# Designing a helical minibinder against an HPF/RaiA protein

How can a helix grip a sheet whose exposed face mixes aromatic rings with acidic and basic side chains? It must cover greasy surface while supplying partners for any polar groups it buries. That is the problem posed by this HPF/RaiA family ribosome-associated protein from Fulvivirga sp., approached here with a 70-residue minibinder. Every structure and binding outcome below is computed, not measured.

Target: MKTIIEFVETARNEELETRVNEEVAKISERYDWITAAFVYFRKDNAAVGNCLCELEIRLPGNPIFIKESADNFNLAITKTIEAVKRQLEKRKEKLYHH

Starting binder: SQREYESKTVRRIREIIRQGRERGRPERAYRLGIRMFRKYAEVADDEEEREFYLRQAREAAEELRRVEAQ

This is the structural model for those sequences.
């Protein structure tokens, strides 16, 4: 499975890359039908909570899109990973129960 | 189907490009957009999807050339 990480108009951060690669790798082990992950780190214009982590997961069917914001990128990753796990469990149920 | 998610993916990338333009960095924004469209072409499921993203990359490259010529 391929993971693409981009820092959009913000400095690259190796610790964030390492963390999100590790989190996505764990997800790929659990949900082995995932084919690719695209992760974007960017800031918007908000005064607070302006660090965005966006994730697109490619899998059979429509991709899953997650967008979370927080006061820092580490917290944004945490929120993104929790949200995508919920979506993946729903998708798994559809794949096995339909 | 692939038609629906192609629209959402393109909108996300174009929003990223717009943000970079608004921040006064249009060249970097278009280069990022080109790179992203090419990555989606690399993971495309079929030739139609691959060519669609390569076309998006070419269009962004044309915009970049116009900006660089200013």
């Amino acid at each position: 499975m391929k993971t693409i990480i981009e820092f959009v108009e913000t400095a690259r951060n190796e610790e964030l890359e390492t963390r999100v690669n590790e989190e996505v790798a764990k997800i790929s082990e659990r949900y082995d039908w995932i084919t690719a992950a695209f992760v974007y780190f960017r800031k918007d214009n908000a005064a607070v909570g302006n660090c965005l982590c966006e994730l697109e997961i490619r899998l059979p069917g429509n991709p899953i899109f997650i967008k979370e914001s927080a006061d820092n990128f580490n917290l944004a990753i945490t929120k993104t990973i929790e949200a995508v796990k919920r979506q993946l469990e729903k998708r798994k149920e559809k794949l096995y129960h339909h | 189907s692939q038609r629906e998610y192609e629209s959402k993916t393109v909108r996300r990338i174009r929003e990223i490009i717009r943000q970079g333009r608004e921040r006064g960095r249009p060249e970097r924004a278009y280069r990022l957009g080109i790179r992203m469209f090419r990555k989606y072409a690399e993971v495309a499921d079929d030739e139609e999807e691959r060519e669609f993203y390569l076309r998006q990359a070419r269009e962004a490259a044309e915009e970049l050339r116009r900006v660089e010529a200013q």

Residues belong to the binder unless marked as the target's. Each trial modifies, and is compared with, the best design so far.

## Trial 1

Can I order R12Q/I16R/R23L without worrying about losing binding?

Prediction: No, binding likely drops sharply.

In helix 1, R12 forms salt bridges with target E54 and E56, I16 rests on target V8 and Y40, and R23 hydrogen-bonds to the target K43 backbone. The variant has no reliable pose. Removing a paired charge and putting another on a greasy patch could both hurt.

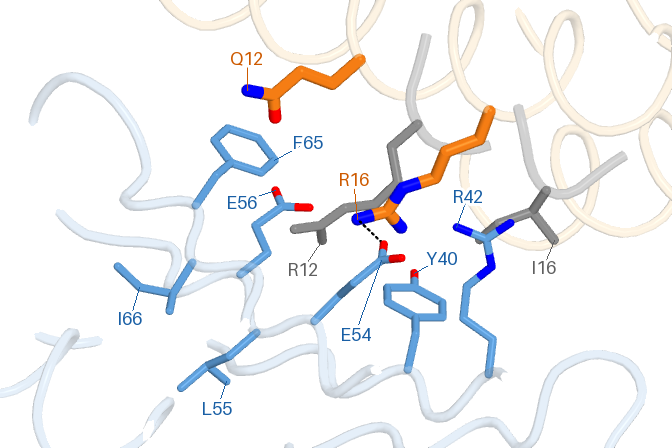
R12Q and I16R near target Y40, E54, E56 and F65, with old side chains gray, new ones orange and target residues blue. Throughout, dashed lines are the polar contacts of just the one model drawn; the discussion ignores those that don't recur across predictions.

## Trial 2

Is Y5G/M36Q affinity-enhancing, affinity-reducing or affinity-neutral?

Prediction: Affinity-enhancing.

Glycine gives up Y5's packing against target R58, P63 and F65. In helix 2, M36 only leans on target E6 and Y40, whereas Q36 hydrogen-bonds to both. An amide plausibly suits these polar groups better, though neither substitution is tested alone. Both carry forward.

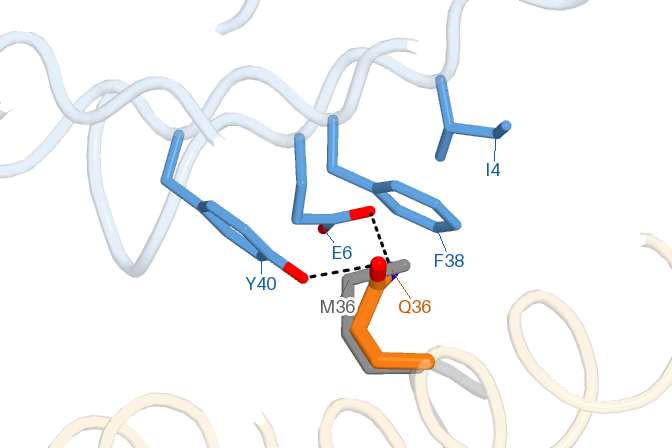
M36Q beside target E6, F38 and Y40.

## Trial 3

Would I16F/R25T outcompete the best design so far?

Prediction: No, it would plausibly lose by a wide margin.

Loop residue R25 only grazes target E9, while I16 sits against target V8 and Y40. The variant cannot be placed with confidence. A phenyl ring may be too bulky at 16, but R25T could contribute.

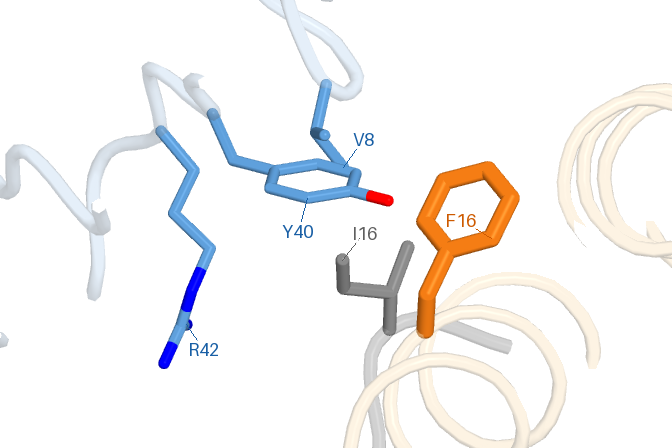
I16F beside target V8, Y40 and R42.

## Trial 4

Would you expect S1N/Y40M to loosen the binder's hold?

Prediction: Yes, greatly.

The binder's Y40, in helix 2, contacts target F38, E56 and R58, hydrogen-bonding to E56. Methionine keeps only F38. Terminal N1 gains a backbone hydrogen bond to target N62, while R12 loses one to the target I66 backbone. These shifts do not clearly account for so large a drop.

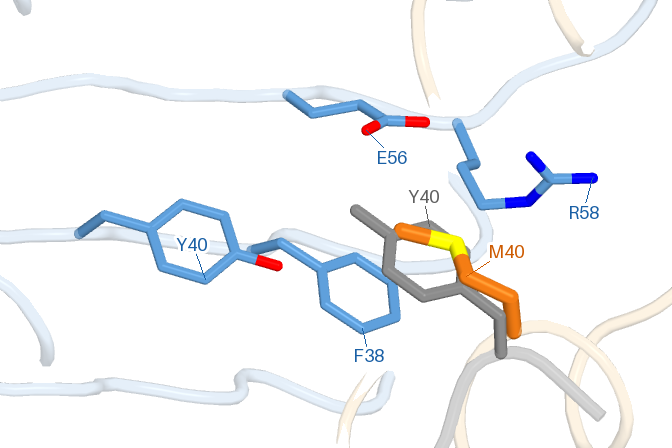
Binder Y40M beside target F38, E56 and R58.

## Trial 5

How does K39L/Y40I affect the bound state?

Prediction: It is stabilised.

In helix 2, K39 touches target F38, whereas leucine also reaches target I4, plausibly a better match for this nonpolar patch. I40 keeps only target F38, just as methionine did, so the tyrosine's polar contact appears dispensable. Both substitutions carry forward.

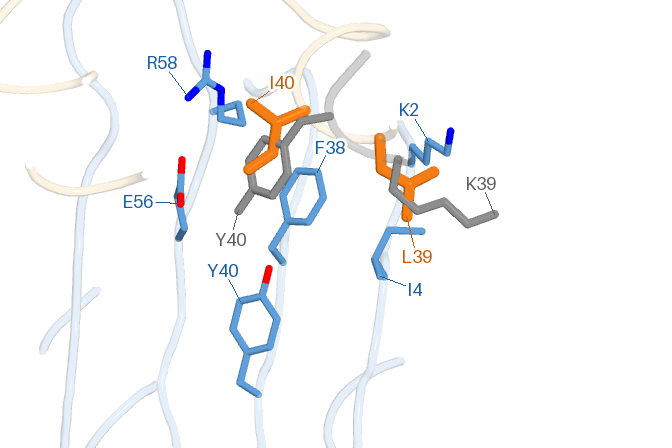
Y40I and K39L beside target I4, F38 and E56.

## Trial 6

Can I order L32F/I40K without risking binding?

Prediction: No, binding likely drops.

F32, in helix 2, keeps leucine's contacts with target E6 and V8 and adds target Y40. K40 still touches target F38 and adds a salt bridge to target E56, but T9 stops packing on that glutamate. The cost of shedding water from lysine may outweigh its new pairing.

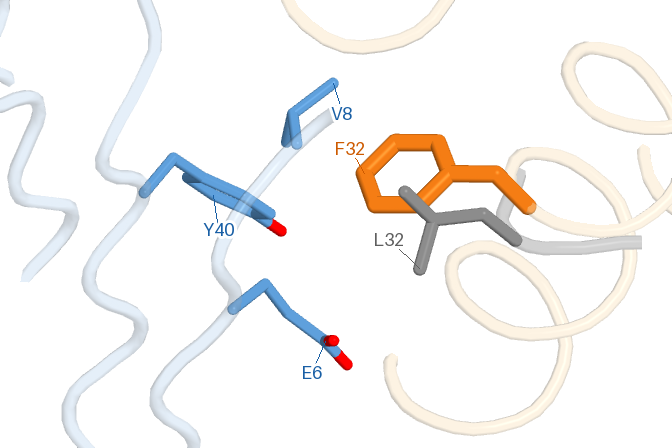
L32F beside target E6, V8 and Y40.

## Trial 7

Does Q19H/L32I enhance, reduce or preserve affinity?

Prediction: It reduces affinity.

In helix 1, H19 trades glutamine's hydrogen bond to target R42 for contact with target E9. I32 no longer reaches target V8, and R12 loses its hydrogen bonds to the target backbone. The original side chains seem to fit better, though the blame cannot be divided.

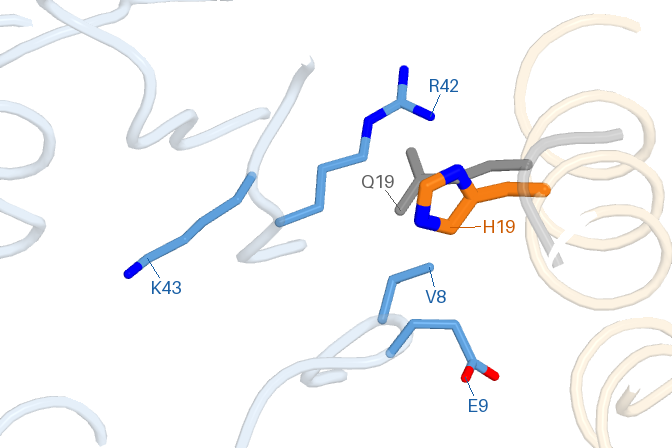
Q19H near target E9, R42 and K43.

## Trial 8

Would R12Q/Q36R/D45E beat the best design so far for the target?

Prediction: No, it would plausibly fall far behind.

No dependable pose emerges. Glutamine cannot reproduce R12's salt bridge to target E54, and arginine may disrupt Q36's hydrogen bonds to target E6 and Y40. Loop residue D45 has little contact to lose. R12Q recurs from trial 1, making it a suspect.

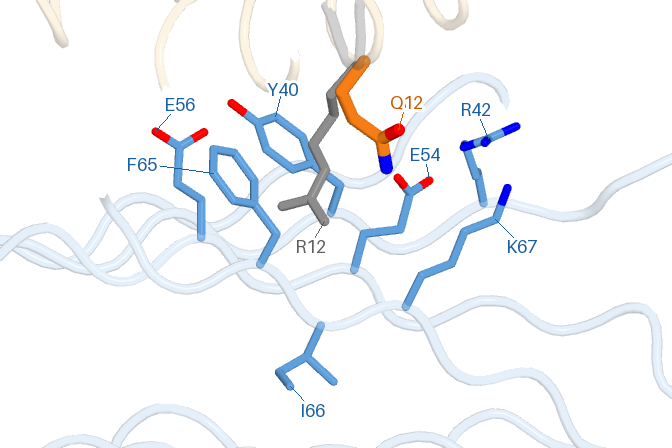
R12Q, laid onto the earlier design's pose, near target E54, E56 and I66.

## Trial 9

Should R25Y/R31E weaken the binder's grip?

Prediction: Yes, severely.

Y25 only brushes target E9, losing arginine's salt bridge, although Q19, G20 and R23 gain polar contacts with that glutamate. Position 31, in helix 2, has no lasting target contact either way. The contacts leave the size of the loss unexplained.

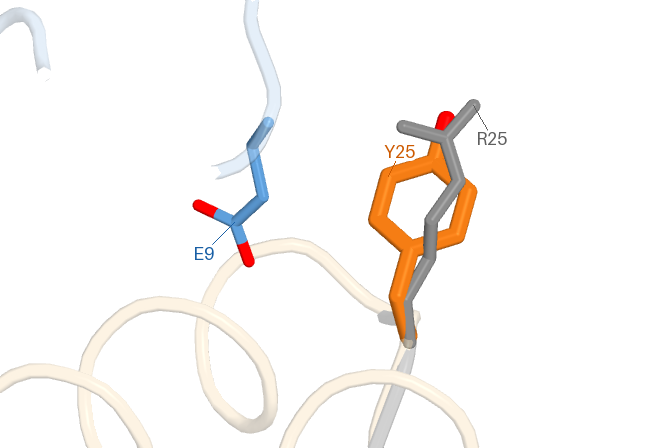
R25Y beside target E9.

## Trial 10

What does T9F/R12E/L32K do to the bound state?

Prediction: It is strongly destabilised.

The model finds no convincing pose. Phenylalanine removes the hydrogen bond from T9, in helix 1, to target E56. Glutamate at 12 would face the acidic target E54 and E56, and lysine at 32 would bring charge against target V8. Any of these could contribute.

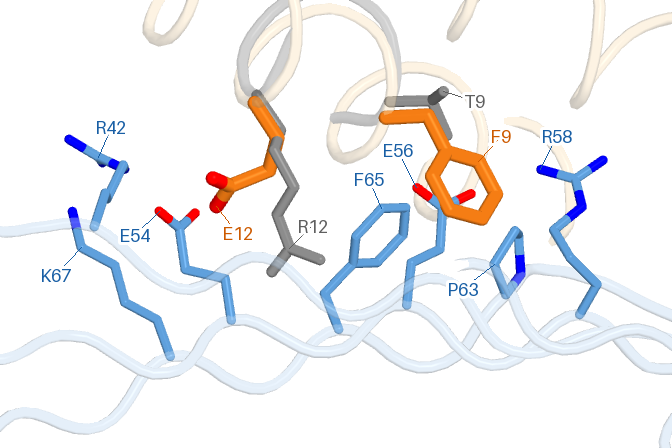
R12E and T9F, laid onto the earlier design's pose, near target E54, E56 and F65.

## Trial 11

Can I order R25Y/L32F without fear of losing binding?

Prediction: Yes, binding should hold steady.

Y25 again gives up the salt bridge to target E9, while F32 extends leucine's packing to target Y40. Tyrosine is thus tolerable here, which casts suspicion on R31E in trial 9, perhaps through the binder's fold or charge. Neither substitution is kept.

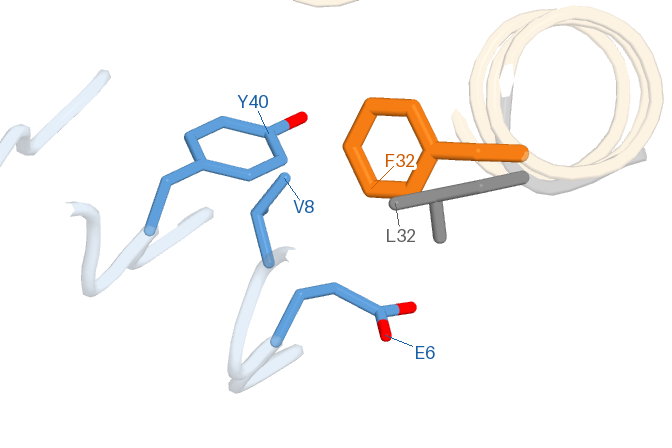
L32F against target E6, V8 and Y40.

## Trial 12

Would you class L39M/I40F as affinity-enhancing, affinity-reducing or neutral?

Prediction: Affinity-reducing.

M39 retains target F38 but loses leucine's contact with target I4. F40 spreads beyond target F38 to E56 and R58, yet offers those charges no hydrogen-bond partner. Covering the nonpolar patch may matter more than enlarging the footprint.

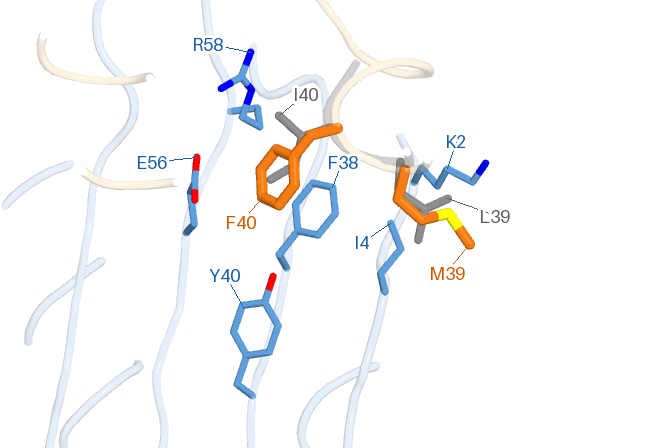
I40F and L39M near target I4, F38, E56 and R58.

## Trial 13

Would K8E/R23Q/R25Y outcompete the best design so far?

Prediction: Yes, plausibly it would.

E8, in helix 1, lies against target F65 as lysine did. Q23 leaves the target K43 backbone, which Q19 now hydrogen-bonds to, and joins Y25 against target E9. R28 takes over R25's salt bridge to that glutamate. The rearrangement may help, but no single substitution can be credited. All three carry forward.

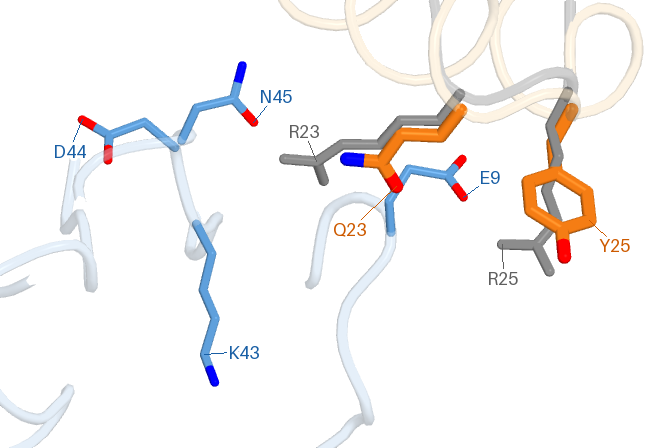
R23Q and R25Y near target E9 and K43.

## Trial 14

Would you expect T9V/R28S to loosen the hold?

Prediction: Yes, drastically.

Valine resembles threonine in shape but lacks the hydroxyl that bonds to target E56. Serine cannot replace the salt bridge from R28, in helix 2, to target E9. The pose becomes uncertain, and either loss might contribute.

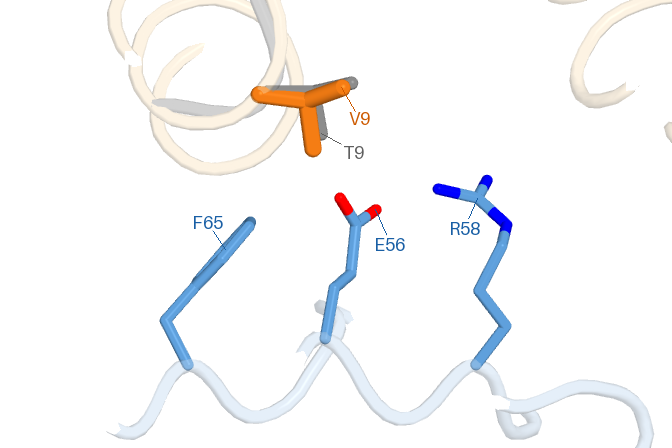
T9V, laid onto the earlier design's pose, near target E56, R58 and F65.

## Trial 15

How would you characterise the effect of T9V/L32F on the bound state?

Prediction: It is greatly destabilised.

Again no pose is trustworthy, even with R28 retained. Since F32 is tolerated in trial 11, suspicion falls on valine, which may leave target E56 short of a polar partner.

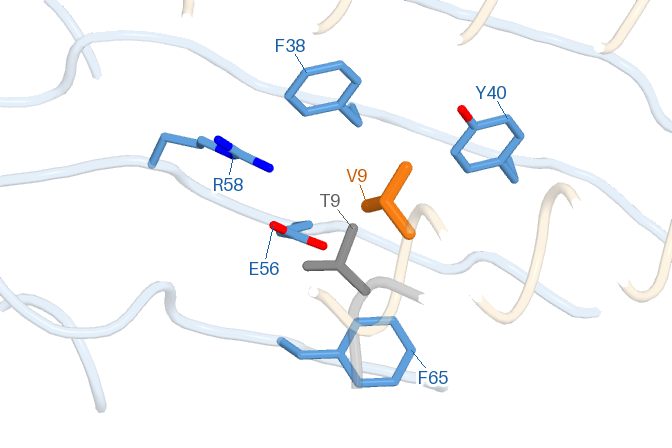
T9V near target Y40, E56 and F65.

## Trial 16

Is Q19T/L32F/I40K safe to order if I want to preserve binding?

Prediction: No, binding likely falls.

The shorter T19 scarcely reaches target R42, losing glutamine's hydrogen bonds there and to the target K43 backbone. F32 adds target Y40 and K40 pairs with target E56, but R12 loses its bonds to the target backbone. The new contacts apparently fail to compensate.

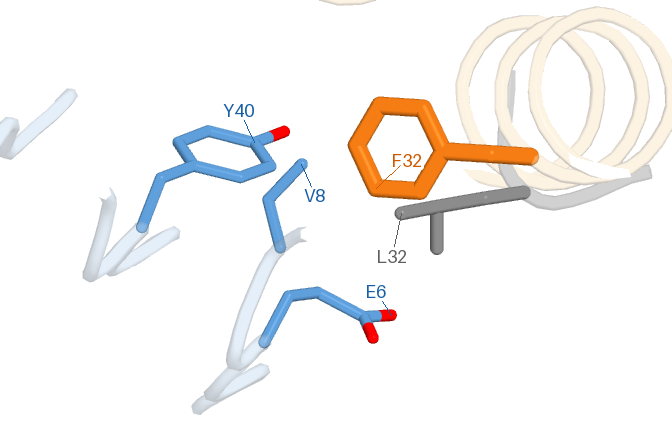
L32F near target E6, V8 and Y40.

## Trial 17

Does T9V/L32F/I40K raise, lower or maintain affinity?

Prediction: It is roughly affinity-neutral.

V9 leaves target E56 for F65, F32 adds target Y40, and K40 forms a salt bridge with target E56. Only I40K separates this variant from trial 15, so lysine rescues the modelled binding, possibly by replacing threonine as the glutamate's partner. Nothing carries forward.

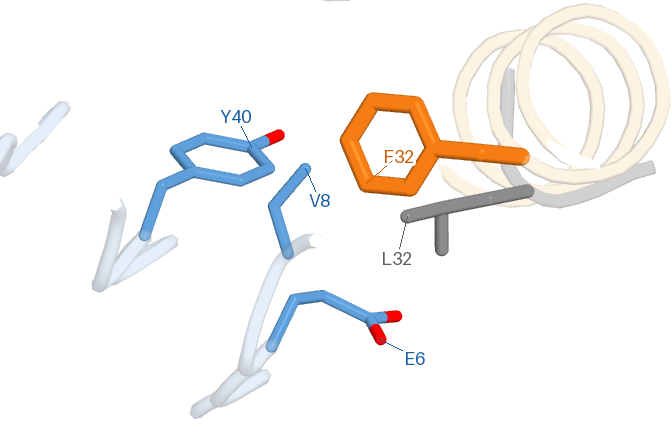
L32F with target E6, V8 and Y40.

## Trial 18

Would R14W/I40K outcompete the best design so far?

Prediction: No, plausibly it would lose.

Neither side chain at 14, in helix 1, touches the target consistently. K40 again pairs with target E56, while Y25 slips off target E9 and Q36 stops packing on target E6. Lysine may offer little while T9 is present, though an indirect effect of tryptophan remains possible.

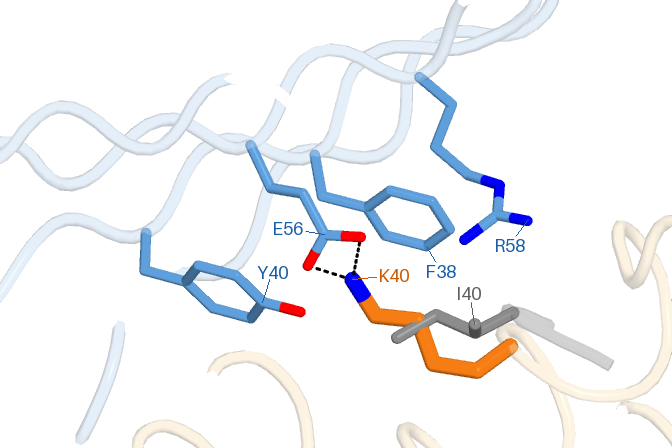
I40K beside target F38, E56 and R58.

## What this target wants from a binder

The best design overall comes from trial 13 and carries Y5G/K8E/R23Q/R25Y/M36Q/K39L/Y40I. It is predicted to bind far better than the start, with a confidently modelled interface.

Final binder: SQREGESETVRRIREIIRQGREQGYPERAYRLGIRQFRLIAEVADDEEEREFYLRQAREAAEELRRVEAQ

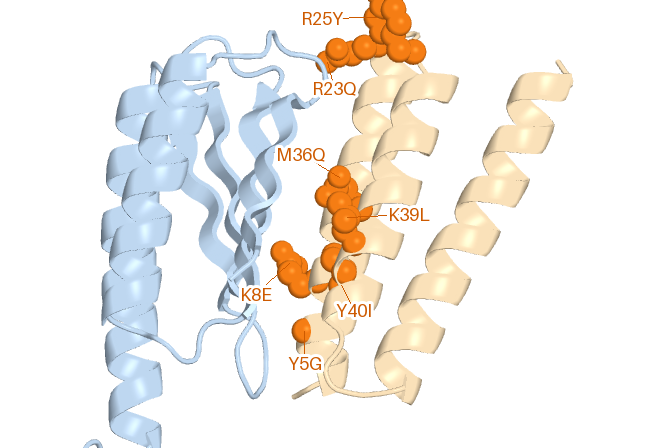
The final complex, with the target pale blue, the binder pale orange and side chains that differ from the start as orange spheres.

The predictions favor aliphatic side chains on the sheet's nonpolar patches: I16 on target V8 and Y40, L32 on target V8, L39 on target I4 and F38, and I40 and V43 on target F38. Phenylalanine at 32 can be tolerated but brings no evident gain.

They also favor partners for the nearby polar groups. R12 bonds to the target backbone at L55 and I66, Q19 to target R42 and the K43 backbone, and Q36 to target E6 and Y40. Target E56 seems to need T9 or, failing that, K40. Around the rim, R28, R35, E42 and E49 pair with target E9, E6, K2 and R58, respectively.

Since substitutions always come in groups, the warnings are tentative. The predictions argue against replacing R12, putting bulk or charge at 16, exchanging Q19 for histidine or threonine, placing glutamate at 31, and leaving target E56 without a partner.